# Nanobody variants against the sulfur relay protein TusD

The target is bacterial TusD, a DsrE-family component of the TusBCD complex: MARFIFILGRDDNEAATRCFQFAKVAHDKNHQVDLFLVDGGVNWADSGRDLSVRTQTGDCPNDYLPYLVEKEVPTGV

The starting nanobody, numbered sequentially along its chain, is: QVQLQESGGGLVQAGGSLRLSCTTSGRKLLIVSLSWFRQAPGEEREFVGAIRYYTGRTDYADSVKGRFTISRDNAKNTFYLQMNSLKTEDTAVYYCAARLAGGLRYLRPIEYWGQGTQVTVSS

Computed backbone of the complex, before any changes:
Amino acid sequence: MARFIFILGRDDNEAATRCFQFAKVAHDKNHQVDLFLVDGGVNWADSGRDLSVRTQTGDCPNDYLPYLVEKEVPTGV
Amino acid sequence: QVQLQESGGGLVQAGGSLRLSCTTSGRKLLIVSLSWFRQAPGEEREFVGAIRYYTGRTDYADSVKGRFTISRDNAKNTFYLQMNSLKTEDTAVYYCAARLAGGLRYLRPIEYWGQGTQVTVSS
């Protein structure tokens, strides 16, 4: 078991999707995971954010962020 | 932060029905669960029920099971408490609350509360 700290600092759909994906993967492998949204990244907590916008690989933040919230991954904003 | 506003409270006769609404705004994508609580005069605040934000699973206090139902409409940023077969014992101020994933690992979860709406059940 390792500890991972994931920091999202950009208001960017690709960056958010990758950040949330790797946080989910780490948590799913029973590592300790903390998530921080800073600078532009804080907008990904916003009520108006559309989580369904697809990346070039076809996934989106909605594939991963709900898992992190449901598992109550500590998230600093 | 998350902002919560209750509405729909009022006076209703025993055996009647009432639906409360709670509108959410702000950083709601980090919401773990949305809950209803109630507080009668001179009593401690009592859990009524909750809904998990993403899965939709619900949980209810024994005193309201079978009579109260929580649902939500994400397009309207609103969740509801449908109260059926009301009893005078259900008279209270009802509060909605949100628990967020945004707390640090070693701190208490972040919670936000509405201002409350009065429900009065007359015999």

All structures and outcomes here are computed predictions, and none has been tested in the laboratory.

## Step 1: Arg27Gln, Arg52Tyr, Arg105Ile

Three binder arginines are replaced. Arg27 in CDR1 rests on target Ala45, Arg52 in CDR2 forms salt bridges with target Glu70 and Glu72, and Arg105 in CDR3 pairs with target Asp34.

The combination is predicted to be harmful, and the starting design remains the parent sequence. The variant cannot be placed reliably on the target. Losing positive charges opposite acidic residues is a likely cause, though no single change can be blamed.

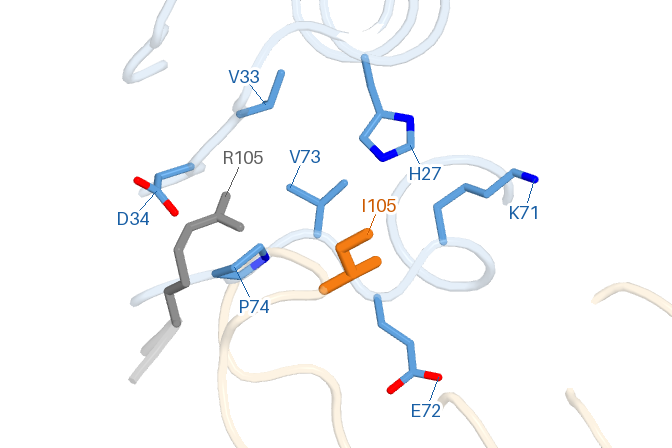
Arg105Ile is overlaid on the parent's pose near target Val33, Asp34 and Pro74, with the old side chain gray, the new one orange and target residues blue. Each close-up shows one of several predicted models, with close polar atoms joined by dashes; the text counts only contacts that most of the models share.

## Step 2: Thr55Ser, Ala101Pro, Gly103Pro

Binder Thr55 in CDR2 lies against target Glu70. In CDR3, Ala101 shares a backbone hydrogen bond with target Thr75, while Gly103 grazes target Pro74 and Thr75.

This variant is predicted to bind more tightly and becomes the parent sequence. Pro101 now rests on target Glu72, whereas Ser55 and Pro103 make only glancing contacts. Proline restricts the backbone, so a stiffer CDR3 may account for the gain.

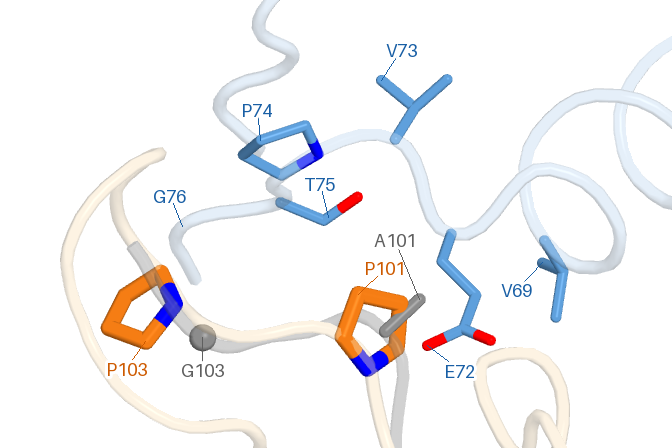
Ala101Pro and Gly103Pro appear beside target Glu72, Pro74, Thr75 and Gly76.

## Step 3: Gly26Thr, Ile31Leu

Both changes fall in CDR1, where the backbone of Gly26 hydrogen-bonds to target Ser47 and Ile31 brushes target Val69.

The pair is predicted to be harmless but brings no gain, so it is not kept. Thr26 has no lasting contact, and Leu31 behaves much like isoleucine. Some nearby packing is lost, but binder Arg27 may compensate by bonding to target Asp46 and Ser47.

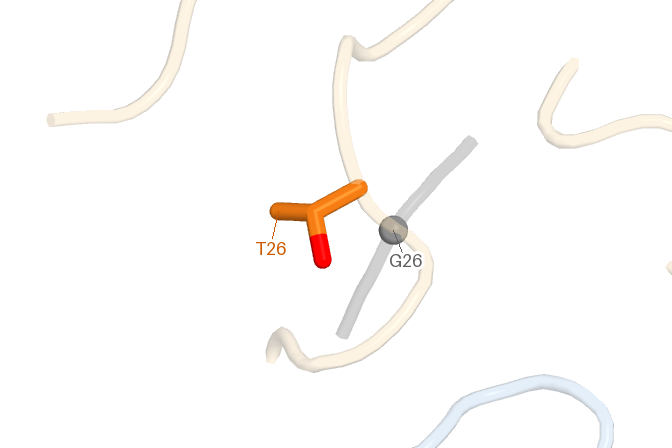
Gly26Thr is shown with no target residue near enough to draw.

## Step 4: Leu30Arg, Pro103Tyr

Binder Leu30 sits against target Ala45 and Thr75. Binder Pro103 lightly touches target Phe36 and the stretch from Pro74 to Gly76.

These changes are expected to hurt badly and are dropped. No dependable binding arrangement emerges. Arginine may bring an unpaired charge into a nonpolar site, and tyrosine may be too bulky for its place in CDR3.

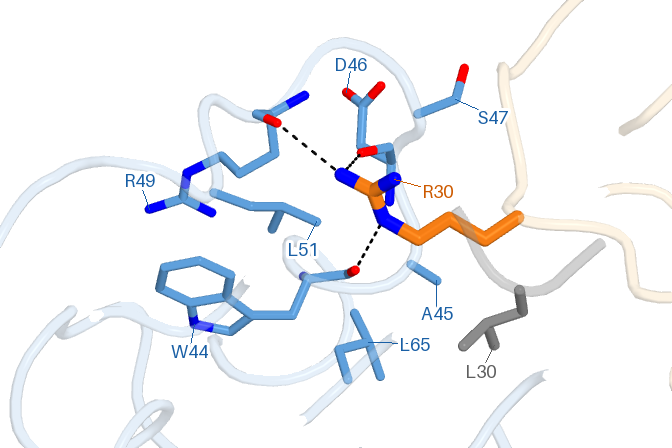
Leu30Arg is shown with target Trp44, Ala45, Leu51 and Leu65.

## Step 5: Gly26Tyr, Leu30Thr, Arg99Asn

On the binder, Gly26 bonds to target Ser47, Leu30 contacts target Ala45 and Thr75, and Arg99 in CDR3 forms a salt bridge with target Glu72.

The set is predicted to diminish binding sharply, so the parent sequence stands. The variant's position on the target is uncertain. A shorter, more polar residue at 30 and a missing charge at 99 are both plausible costs.

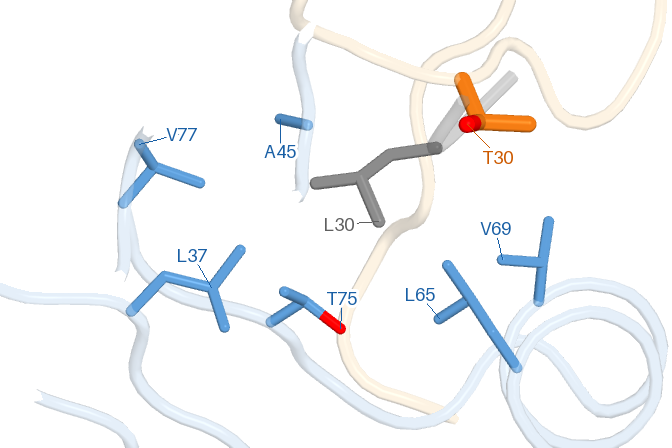
Leu30Thr is laid onto the parent's pose among target Ala45, Leu65, Val69 and Thr75.

## Step 6: Arg27Trp, Leu29Phe

Two CDR1 residues become aromatic. Arg27 lies against target Val42 and Ala45, while Leu29 contacts target Ala45, Asp46, Arg49 and Leu51.

Predicted binding is about the same, and the parent sequence is retained. Trp27 meets target Ala45 and Val77, and Phe29 keeps leucine's neighbors while adding target Ser47. This surface seems to have room for rings without rewarding them.

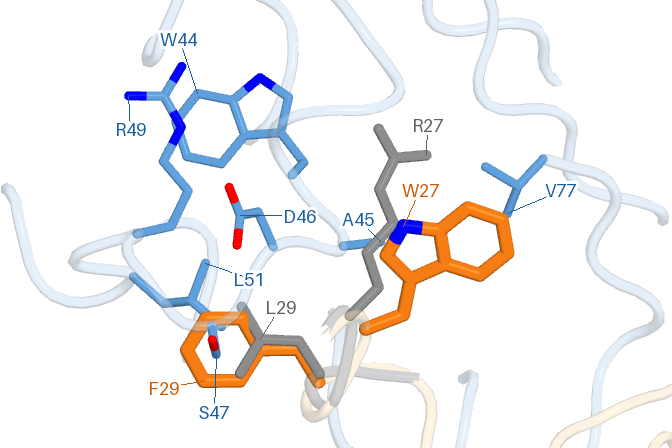
Arg27Trp and Leu29Phe appear with target Ala45, Asp46, Leu51 and Val77.

## Step 7: Pro103Gly, Arg105Pro, Arg108Pro

In CDR3, Pro103 skims the target and Arg108 has no stable contact. Arg105 pairs with target Asp34, bonds to the backbone of target Val33, and touches target Gln32 and Pro74.

The variant is predicted to bind more weakly and is set aside. Gly103 gains a backbone hydrogen bond with target Gly76, but Pro105 merely leans on target Asp34. Losing the polar contacts of Arg105 probably outweighs the new bond.

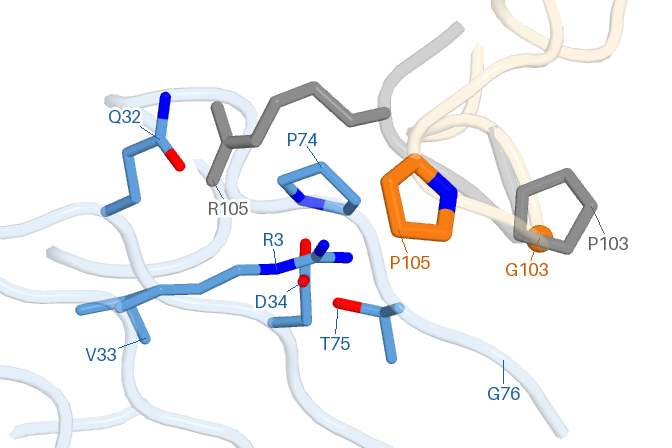
Arg105Pro and Pro103Gly are drawn with target Gln32, Asp34, Pro74 and Gly76.

## Step 8: Ile31Tyr, Arg105Tyr

Tyrosine replaces both binder Ile31, which just reaches target Val69, and binder Arg105, the partner of target Asp34.

Together they are predicted to be very harmful, and neither is kept. There is no trustworthy model of the complex. Tyrosine cannot reproduce the salt bridge, which again suggests a need for Arg105, although crowding at 31 could contribute.

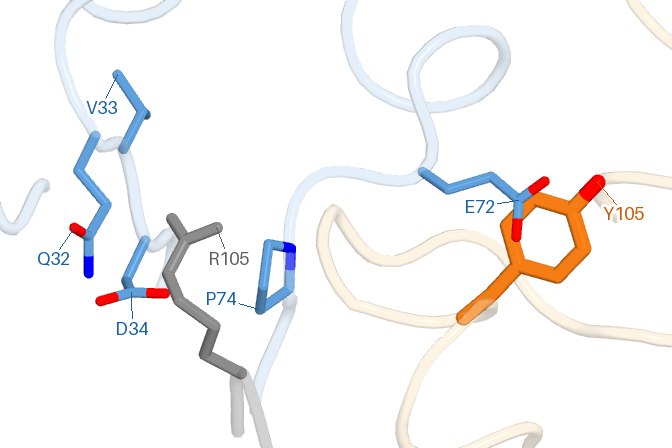
Arg105Tyr is superimposed on the parent's pose near target Gln32, Asp34 and Pro74.

## Step 9: Val32Ala, Leu104Thr

Two nonpolar binder side chains shrink. Val32 in CDR1 touches target Glu72, and Leu104 in CDR3 rests on target Phe36.

The changes are expected to make little difference and are not carried forward. Ala32 still reaches target Glu72, while Thr104 leaves target Phe36 and only grazes Pro74. A new backbone hydrogen bond between binder Pro103 and target Gly76 may offset the lost packing.

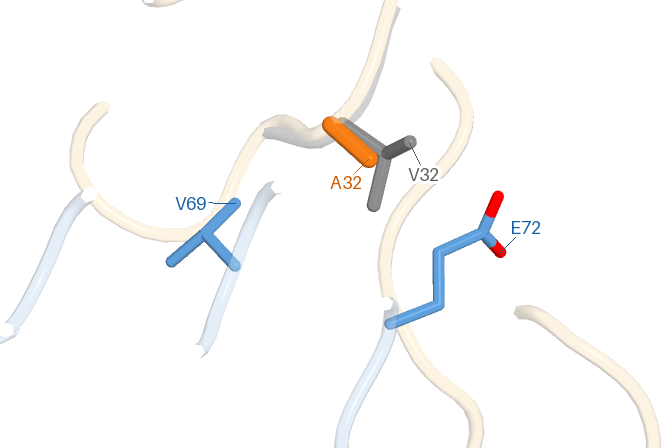
Val32Ala is shown beside target Val69 and Glu72.

## Step 10: Arg27Lys, Lys28Thr

In CDR1, Arg27 contacts target Val42 and Ala45. Its neighbor Lys28 lies against target Ser47 and shares a backbone hydrogen bond with target Ala45.

The pair is predicted to boost binding greatly and enters the parent sequence. Lys27 forms a salt bridge with target Asp46 and a hydrogen bond to the backbone of target Val42, while Thr28 preserves the earlier contacts. The shorter lysine may position its charge better than arginine, though the two changes are not tested separately.

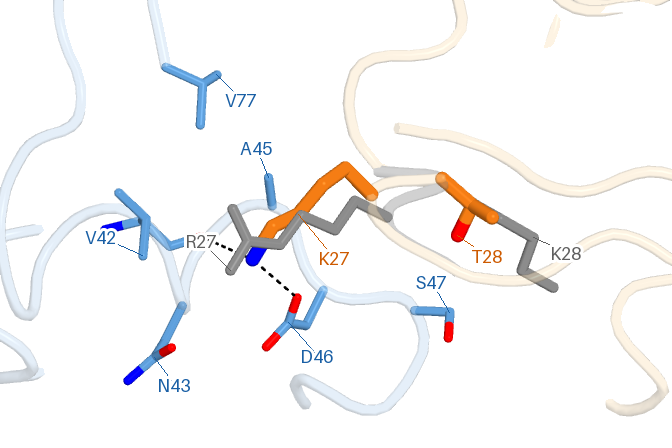
Arg27Lys and Lys28Thr appear with target Val42, Ala45, Asp46 and Ser47.

## Step 11: Arg52Glu, Tyr54Arg, Arg105Lys

In CDR2, Arg52 pairs with target Glu70 and Glu72, and Tyr54 covers Pro66 and Val69 on a target helix. Binder Arg105 engages target Asp34.

Far weaker binding is predicted, with no convincing placement, and the parent sequence is unchanged. Glu52 would face two like charges, so repulsion is a reasonable explanation. Losing the ring at 54 and the arginine geometry at 105 may add to it.

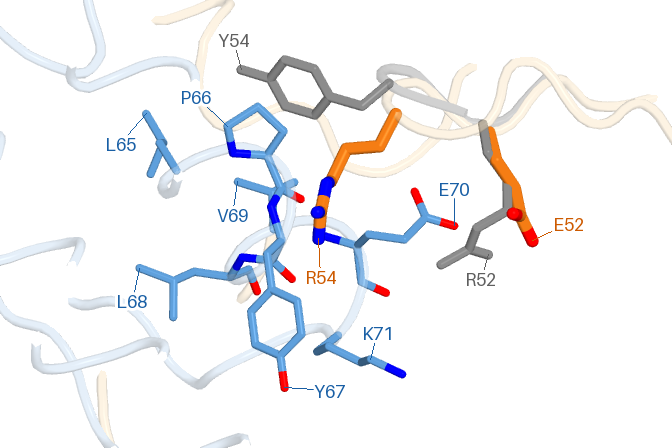
Tyr54Arg and Arg52Glu are overlaid on the parent's pose by target Pro66, Val69 and Glu70.

## Step 12: Pro101Trp, Gly102Met

Binder Pro101 skims the target loop from Glu72 to Thr75, and binder Gly102 makes a backbone hydrogen bond with target Thr75.

These changes are expected to hurt severely and are discarded. The new contacts cannot be established. Two large side chains probably keep the CDR3 backbone from approaching the target closely.

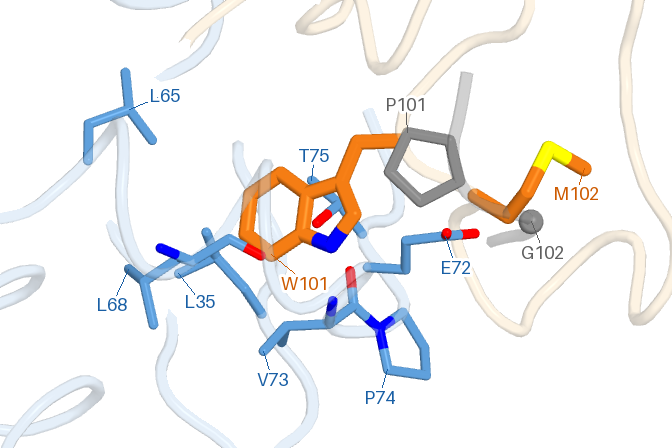
Pro101Trp and Gly102Met are laid onto the parent's pose along target Glu72 to Thr75.

## Step 13: Leu29Tyr, Gly102Ser

Binder Leu29 nestles among target Ala45, Asp46, Arg49 and Leu51, while binder Gly102 bonds to the backbone of target Thr75.

The pair is predicted to be highly harmful and is left behind, with no reliable bound structure. Because phenylalanine is tolerated at 29 in step 6, suspicion leans toward Ser102, where even a small side chain might disturb the backbone. The tyrosine hydroxyl could also be responsible.

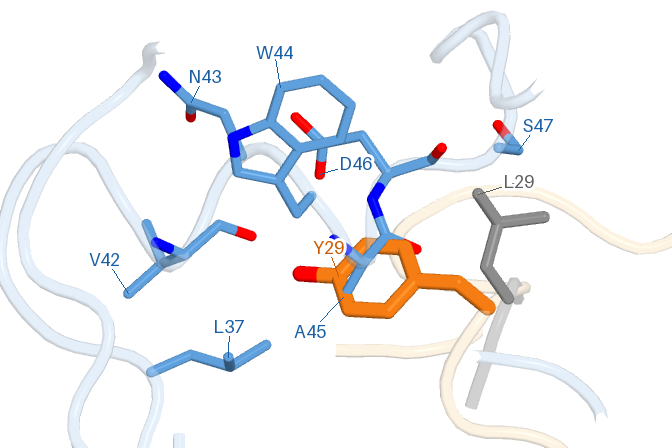
Leu29Tyr is set on the parent's pose near target Trp44, Ala45, Asp46 and Ser47.

## Step 14: Lys27Arg, Tyr54Ser

Binder Lys27, bonded to target Val42 and Asp46, returns to arginine. Binder Tyr54, which lies over target Pro66 and Val69, becomes serine.

This is predicted to diminish binding greatly, so the parent sequence stays. The model finds no clear way to seat the variant. The reversal may undo the gain of step 10, and serine is probably too small to cover the helix.

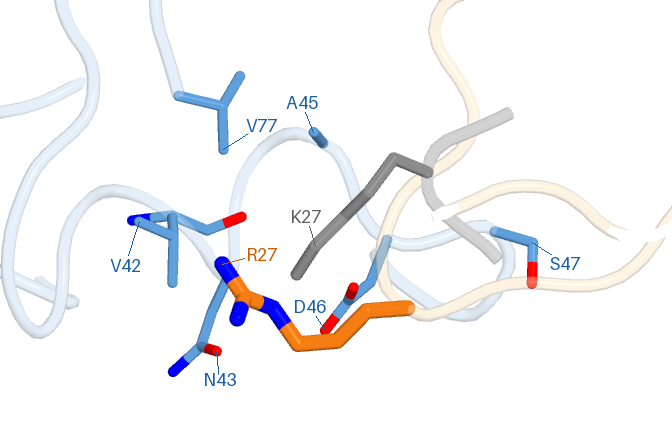
Lys27Arg is overlaid on the parent's pose beside target Val42, Ala45 and Asp46.

## Step 15: Tyr54Leu, Pro101Glu, Arg105Leu

The binder's Tyr54 contacts target Pro66 and Val69, its Pro101 lies near target Glu72, and its Arg105 pairs with target Asp34.

The variant is predicted to bind much more weakly and is not adopted. Its contacts are unresolved, but adding a negative charge and removing a positive one likely suits this acidic surface poorly. The role of Leu54 cannot be separated out.

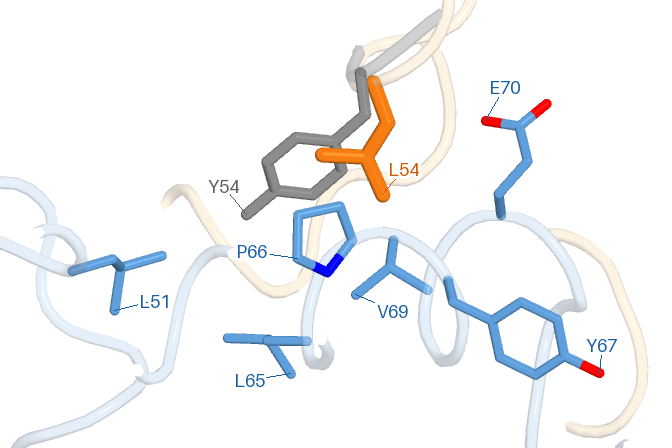
Tyr54Leu is superimposed on the parent's pose near target Pro66, Val69 and Glu70.

## Step 16: Leu30Trp, Ile31Leu, Tyr54Trp

On the binder, Leu30 meets target Ala45 and Thr75, Ile31 brushes target Val69, and Tyr54 rests on target Pro66 and Val69.

The changes are expected to hurt, and the parent sequence is kept. Trp30 reaches a nonpolar cluster including target Phe20, Leu35, Leu65 and Leu68, and Trp54 adds target Leu51. However, binder Gly26 and Lys27 lose their hydrogen bonds to target Ser47 and Val42. The added bulk may displace CDR1, costing more than the extra packing returns.

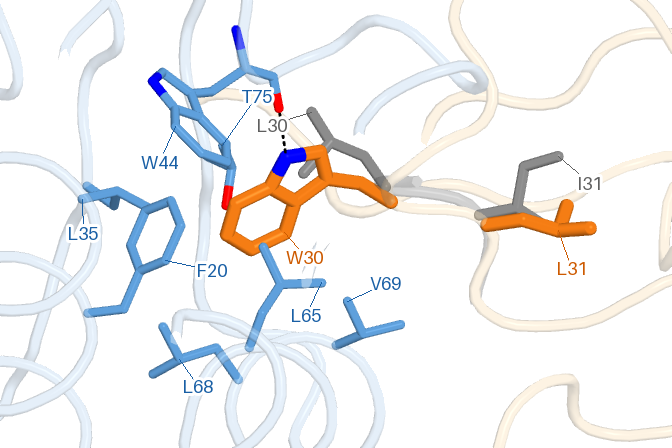
Leu30Trp and Ile31Leu are drawn among target Phe20, Leu35, Trp44, Leu65 and Val69.

## Step 17: Leu104Ser, Arg108Pro

In CDR3, Leu104 lies against target Phe36, while Arg108 makes no persistent contact.

The pair is predicted to be helpful and joins the parent sequence. Ser104 only grazes target Pro74, and Pro108 has no stable partner. Binder Pro103 gains a backbone hydrogen bond with target Gly76, while binder Arg105 leaves target Val33 and Pro74 and approaches the like-charged target Arg3. The same new bond appears without benefit in step 9, so contacts do not fully explain the gain; loop shape may matter.

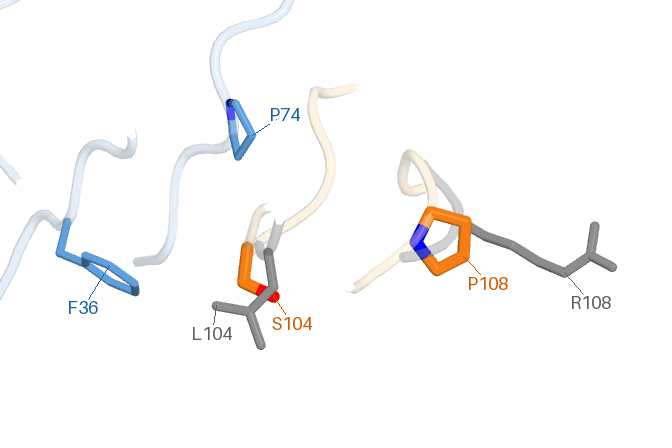
Leu104Ser and Arg108Pro are shown with target Phe36 and Pro74.

## What the predictions favor

The best design comes from step 17 and is predicted to bind far more tightly than the start. It carries Arg27Lys, Lys28Thr, Thr55Ser, Ala101Pro, Gly103Pro, Leu104Ser and Arg108Pro.

Its sequence is: QVQLQESGGGLVQAGGSLRLSCTTSGKTLLIVSLSWFRQAPGEEREFVGAIRYYSGRTDYADSVKGRFTISRDNAKNTFYLQMNSLKTEDTAVYYCAARLPGPSRYLPPIEYWGQGTQVTVSS

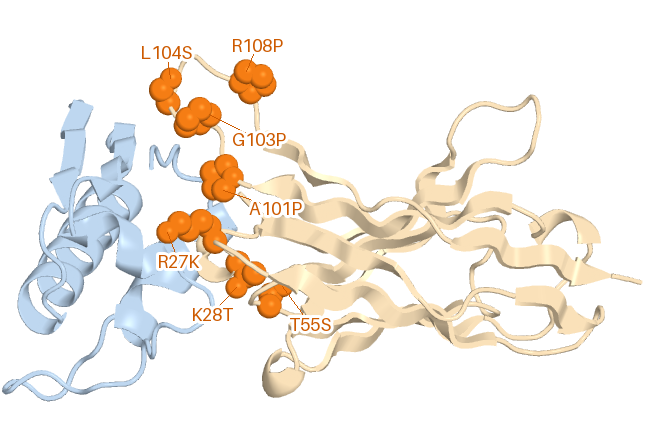
The final complex has the target in pale blue and the binder in pale orange, with side chains that differ from the start as orange spheres.

The predictions favor positive binder residues facing the target's acids: Lys27 at Asp46, Arg52 at Glu70 and Glu72, Arg99 at Glu72, and Arg105 near Asp34. They also favor nonpolar packing from binder Leu29 and Leu30, with the ring of binder Tyr54 over target Pro66 and Val69.

Backbone hydrogen bonds join CDR1 to target Ala45 and Ser47, and CDR3 to target Thr75 and Gly76. The preferred CDR3 has compact residues here: Pro101, Gly102, Pro103 and Ser104.

Because the changes come in groups, each single-position preference is an inference. Taken together, the predictions argue against removing or reversing the interface's positive charges, putting charged, polar or oversized residues at binder position 30, giving up the ring at 54, or crowding positions 101 to 103.